An arginine at the very end of the target chain bordered the site studied here, on a rhodanese-like domain-containing protein from Gammaproteobacteria. The binder was a helical miniprotein of 63 residues. All structures and outcomes were computed: a prediction, rather than an assay, decided each comparison.

Target sequence: MQEKTPLEIKEMMASNPILKIVDVREQWEFDKCHIANSKHIPMGKIPDSIDYFEGSSEYVIVCHHGIRSRTVALYLEQNGVNNLYNLTGGLEKWSDDVDPDMEKYR

Starting binder: SSLKERAKRLRRLLENMRKLFELMKKDFEEYGEDDEEDREMLEKLQEMIEELEEKLEEVEEQL

Folding the sequences together gives this model.
Amino acid sequence: MQEKTPLEIKEMMASNPILKIVDVREQWEFDKCHIANSKHIPMGKIPDSIDYFEGSSEYVIVCHHGIRSRTVALYLEQNGVNNLYNLTGGLEKWSDDVDPDMEKYR
Amino acid sequence: SSLKERAKRLRRLLENMRKLFELMKKDFEEYGEDDEEDREMLEKLQEMIEELEEKLEEVEEQL
């Protein structure tokens, strides 16, 4: 699993058509804001959702600050999922560096 | 048979939830000491594990 900055992920989204964003925050967090076209799988449901990651896509795991998503990425890696990235700094840093219109919370 | 299949699914899910919990606990100890969101999530995962343990016990009592 690789750490990638918001600007690196933005560039990868533009150049990689199989890149998927997976948001592992709670529902109320997702409802407040999220990256467009993100798949929402709350962290506690990841163990029951391994099948989602069996495809040939590449996955960016996202949370608010980059810690929960790092844990999820490590978990998925131990379960045989490859091609994983963690959004360093989470959506907080994403709103700073990429999307200034995204509402910050908490 | 339906109860046996439900018990088997609960045991597998419980095992996987425990693995996730231990990974988060390790990361929390390394990075998350002052992050309340991470602490709250660790507590929520523990609660989910306890709920699954109770549900599995109930199902197994009926086998």

In the starting model, leucines and methionines of binder helix 1 lay across target Met43, Pro47, Thr71, Leu74 and Tyr75. Acidic residues of the binder's loop and helix 2 faced target His64, His65, Arg68 and Arg106. Each mutant was made by editing the best binder so far, termed the incumbent, and was compared with it.

## Mutant 1

With Leu13→Trp and Glu37→Tyr, the predicted interface was far worse than that of the starting design. In helix 1, Trp13 kept contact with target Asp48 but lost Pro47. In helix 2, Tyr37 reached target Trp28 and Tyr105 but gave up the glutamate's salt bridge to Arg68 and hydrogen bond to His64. Binder Glu40 also lost its bridge to target Arg106. Aromatic contact may have been a poor substitute for charge pairing.

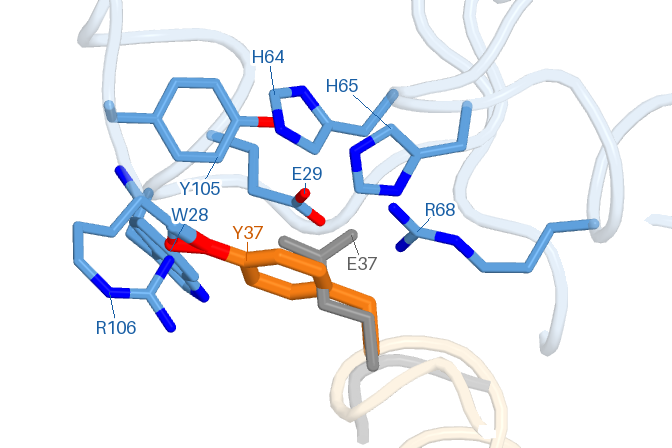
Glu37→Tyr near target His64, Arg68 and Arg106, with the old side chain gray, the new one orange and target residues blue. The close-ups each come from a single predicted structure, whose polar contacts are dashed; a bond that most other predictions lack is treated as absent in the text.

## Mutant 2

The sequence containing Met17→Thr and Met24→Leu, both in helix 1, was predicted to bind about as tightly as the incumbent. The shorter Thr17 only grazed target Pro47, while Leu24 preserved the methionine's contacts with target Met43 and Thr71. Neither edit was retained at this step.

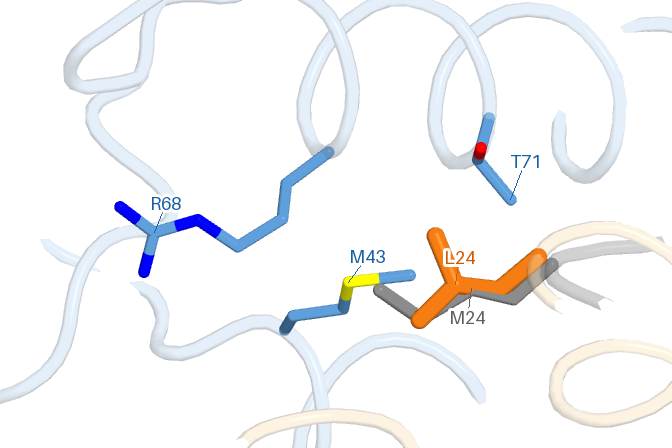
Met24→Leu beside target Met43, Arg68 and Thr71.

## Mutant 3

Against the incumbent, Leu20→Phe with Asp27→His was computed to bind far more weakly, and the binder could not be placed reliably. Leu20 had sat among target Met43, Pro47 and Tyr75, where a rigid ring may not fit. Histidine also removed the charge that had paired Asp27 with target Arg70.

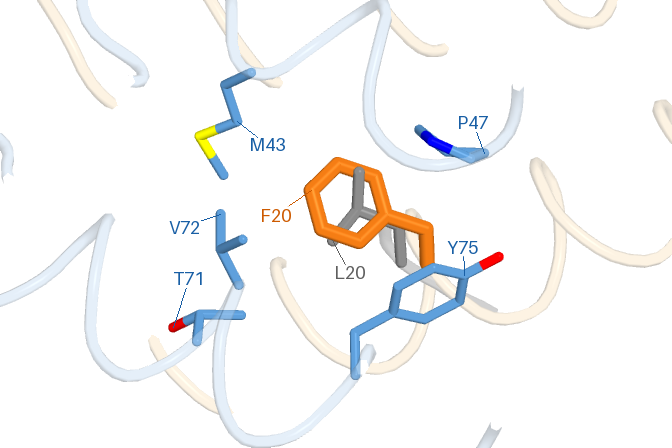
Leu20→Phe among target Met43, Pro47 and Tyr75.

## Mutant 4

Leu13→Glu with Glu37→Asp gave a better predicted interface, and this mutant became the incumbent. Asp37 kept the links to target His64 and Arg68 and added a salt bridge to Arg106, which binder Glu36 now also touched. Glu13 traded nonpolar contact for a like charge near target Asp48, so the shorter acid at 37 was the more plausible source of the gain.

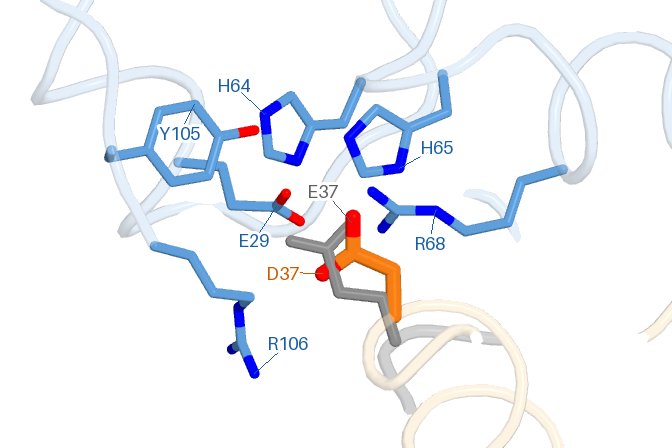
Glu37→Asp near target His64, Arg68 and Arg106.

## Mutant 5

The sequence containing Asn16→Gln and Met24→Leu was predicted to bind more tightly, and both edits were kept. In helix 1, Asn16 had scarcely reached target Tyr75, whereas glutamine, one methylene longer, hydrogen-bonded to it. Leu24 reproduced the methionine's contacts, and binder Tyr31 gained one with target Ile67. Since Leu24 had also appeared in the neutral mutant 2, the new hydrogen bond was the likelier contributor.

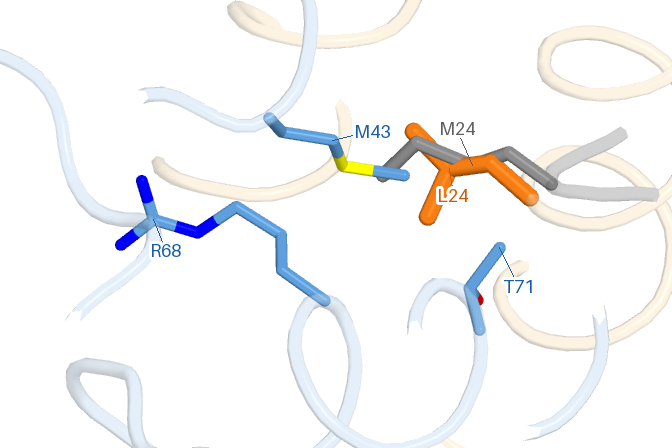
Met24→Leu against target Met43, Arg68 and Thr71.

## Mutant 6

Asp27→Gln with Gly32→Ala was equivalent to the incumbent in predicted binding and was not adopted. Gln27 exchanged the salt bridge to target Arg70 and hydrogen bond to Thr71 for contact with Leu74, which may have compensated. Loop position 32 had no persistent target contact as either residue.

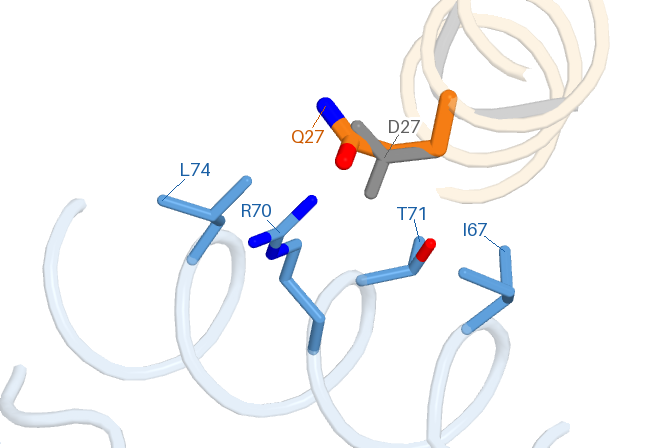
Asp27→Gln near target Arg70, Thr71 and Leu74.

## Mutant 7

With Leu20→Glu, Asp35→Ala, Glu36→Met and Glu40→Lys, the modelled interface was far worse, and no dependable binding position emerged. Glu20 introduced a charge where leucine had covered a nonpolar patch. The other edits removed the acids that had bonded to target His65 and Arg106, with Lys40 reversing the charge. Any of these could have contributed.

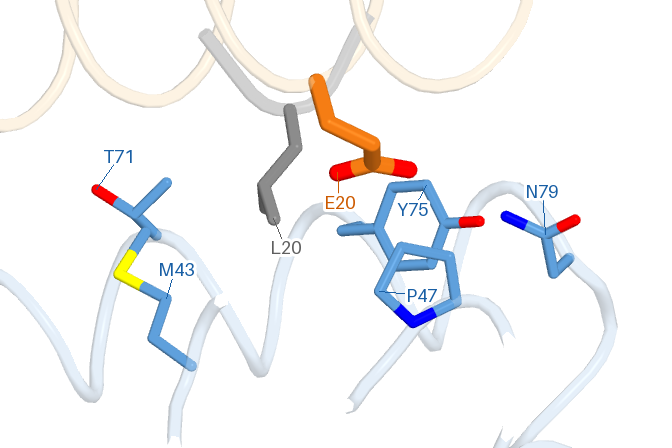
Leu20→Glu laid onto the earlier design's pose, near target Met43, Pro47 and Tyr75.

## Mutant 8

The sequence containing Gln16→Ser and Glu36→Met was predicted to bind more loosely. Ser16 touched target Pro47 but was apparently too short to hydrogen-bond to Tyr75. Met36 still lay against target Arg106 but could not form a salt bridge. Each edit thus preserved a contact while removing a polar bond.

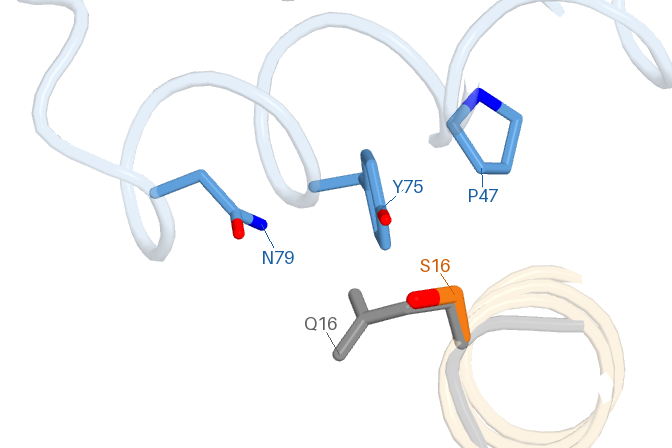
Gln16→Ser near target Pro47, Tyr75 and Asn79.

## Mutant 9

Relative to the incumbent, Glu13→Leu, Asp38→Ala, Lys44→Arg and Leu52→Ile together strengthened predicted binding, and all were carried forward. The restored Leu13 made only slight contact but removed the like charge beside target Asp48. Binder Met17, Asp27 and Asp35 gained contacts with target Pro47, Arg70 and His65, respectively.

In helix 2, Ala38 merely brushed target Ile67, Arg44 lost the lysine's salt bridge to target Glu26, and position 52 remained out of contact. Relief of repulsion may have outweighed these losses, although no edit was tested alone.

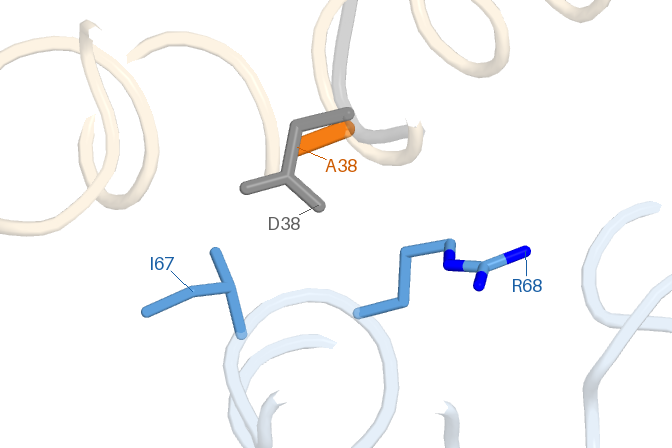
Asp38→Ala beside target Ile67 and Arg68.

## Mutant 10

The computed interface for Leu23→Ile with Met41→Glu was worse than the incumbent's. Ile23 added contacts with target Thr71 and Leu74, and Glu41, in helix 2, formed a salt bridge to target Arg68. However, binder positions 20, 24 and 41 all lost contact with target Met43. The new bridge apparently did not repay the disruption of this nonpolar cluster.

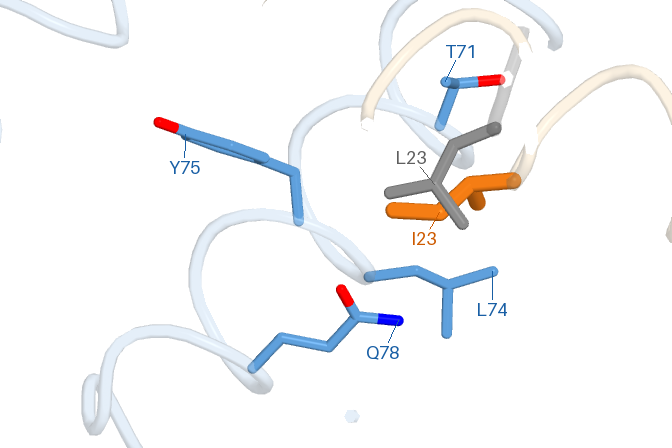
Leu23→Ile beside target Thr71, Leu74, Tyr75 and Gln78.

## Mutant 11

The sequence containing Leu24→Tyr and Met41→Leu was predicted to bind far more loosely. Tyr24 kept the same neighbours, but Leu41 no longer reached target Met43. Binder Gln16 and Asp27 also lost some contacts, suggesting that the bulkier ring may have nudged helix 1 out of place.

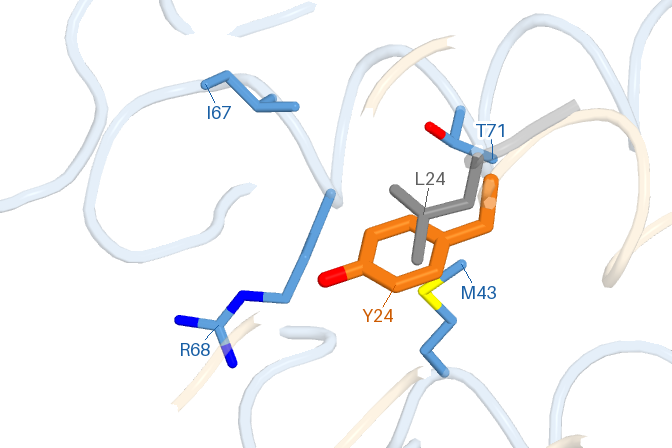
Leu24→Tyr among target Met43, Ile67, Arg68 and Thr71.

## Mutant 12

Against the incumbent, Leu13→Phe with Tyr31→Asp was weaker in predicted binding. The binder adopted a different pose, with Phe13 against target Met43, Gly44, Pro47 and Tyr75, on the patch previously covered by binder Leu20. At the end of helix 1, Asp31 lost the tyrosine's contact with target Arg70 and formed no salt bridge, despite its complementary charge.

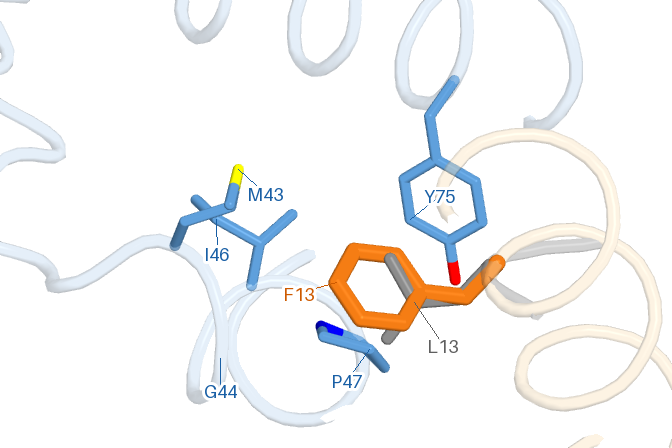
Leu13→Phe near target Met43, Pro47 and Tyr75, with the old binder laid onto the new pose.

## Mutant 13

With Leu23→Met and Phe28→Leu, the predicted interface was about equal to the incumbent's, and neither edit was kept. Met23 held target Tyr75 and Gln78 and added Leu74, while position 28 made no lasting contact. Elsewhere, binder Lys19 and Glu36 gained bonds to target Gln78 and Arg106, but Asp35 lost its hydrogen bond to target His65. These changes may have cancelled.

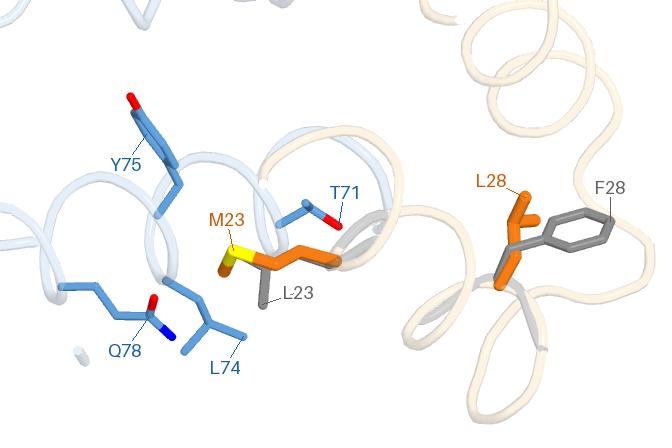
Leu23→Met and Phe28→Leu, with target Thr71, Leu74, Tyr75 and Gln78.

## Mutant 14

The sequence containing Leu13→Ile and Asp27→Ser was predicted to bind more loosely. Ile13 remained peripheral. Ser27 kept a hydrogen bond to target Thr71 but lost Arg70, and binder Asp35 lost target His65. Because glutamine had been tolerated at 27, charge loss alone was an unlikely explanation; serine also lacked glutamine's compensating contact with target Leu74.

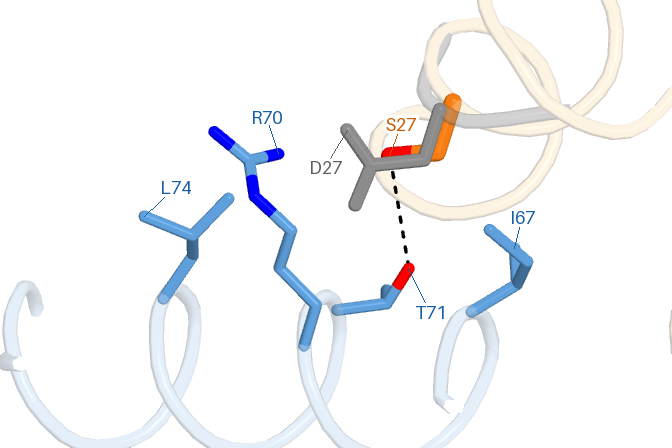
Asp27→Ser near target Arg70, Thr71 and Leu74.

## Mutant 15

Compared with the incumbent, Glu36→Leu with Leu45→Arg was far weaker in predicted binding, and the binder's placement became uncertain. Both original helix 2 residues had touched the target only lightly, Glu36 at Arg106 and Leu45 at Met43 and Gly44, so their contacts did not explain the size of the loss. Arg45 may have disturbed the nonpolar packing between the binder's helices.

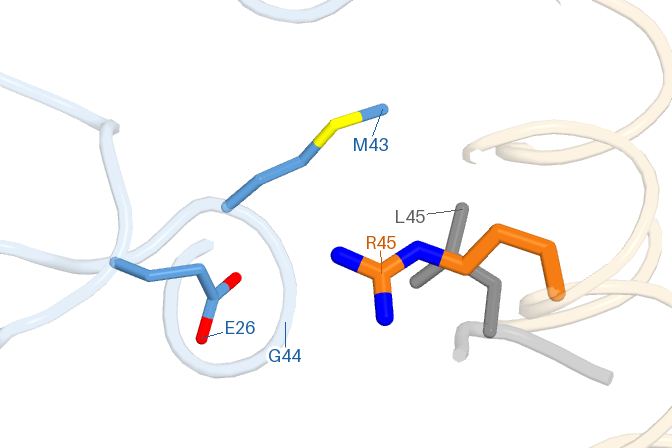
Leu45→Arg near target Glu26, Met43 and Gly44.

## Mutant 16

The modelled interface for Gln16→Ile with Leu24→Asp was far worse, again without a reliable placement. Isoleucine could not replace the hydrogen bond to target Tyr75. Aspartate substituted a short, charged group for the leucine that had covered target Met43 and Thr71, where burying a charge would probably be costly.

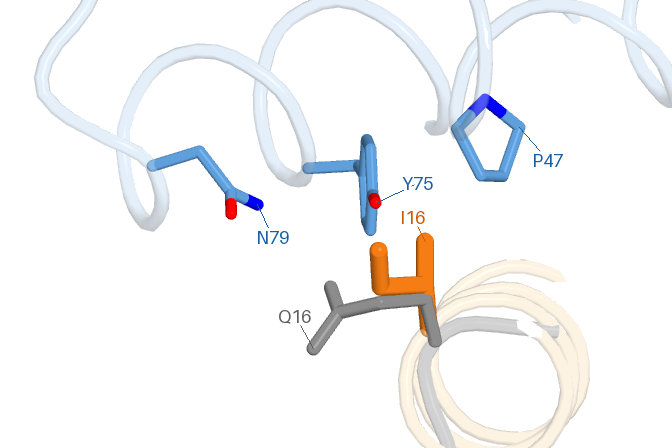
Gln16→Ile laid onto the earlier design's pose, near target Pro47, Tyr75 and Asn79.

## Final design

Mutant 9 was the best design overall, with a confidently modelled interface and far better predicted binding than the start. It carried Asn16→Gln, Met24→Leu, Glu37→Asp, Asp38→Ala, Lys44→Arg and Leu52→Ile, with position 13 returned to leucine.

Final binder: SSLKERAKRLRRLLEQMRKLFELLKKDFEEYGEDDEDAREMLERLQEMIEEIEEKLEEVEEQL

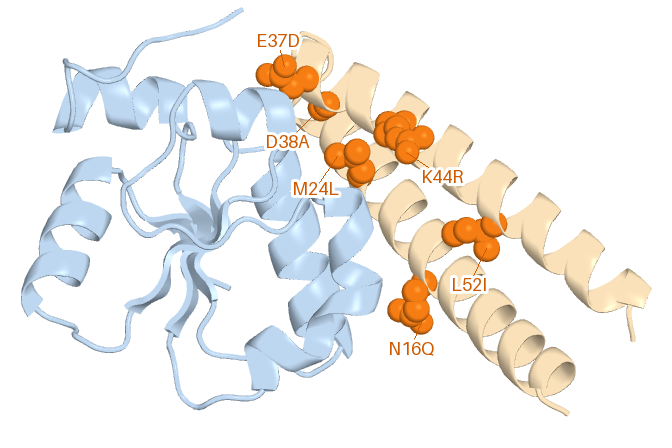
The final complex, with the target pale blue, the binder pale orange and side chains that differ from the start as orange spheres.

## What the target favored

Because edits came in groups, preferences at single positions remained inferences. The predictions favored an aliphatic core around target Met43, Pro47 and Tyr75: Leu20, leucine or methionine at 23 and 24, and Met41, flanked by binder Met17 and Met48. At its edge, they favored Gln16, long enough to hydrogen-bond to target Tyr75.

On the basic side of the site, the predictions favored binder Asp37 between target Arg68 and Arg106, Glu40 at Arg106, and Asp35 at His65. Binder Asp27 and Tyr31 engaged target Arg70, although glutamine was tolerated at 27. The salt bridge from binder position 44 appeared dispensable.

The predictions disfavored mutants with aromatic rings at binder positions 13, 20, 24 or 37, charges at 20, 24, 41 or 45, or serine at 16 or 27. Added contacts offered no predicted advantage when the packing around target Met43 or the acidic pairing with Arg68 and Arg106 was lost.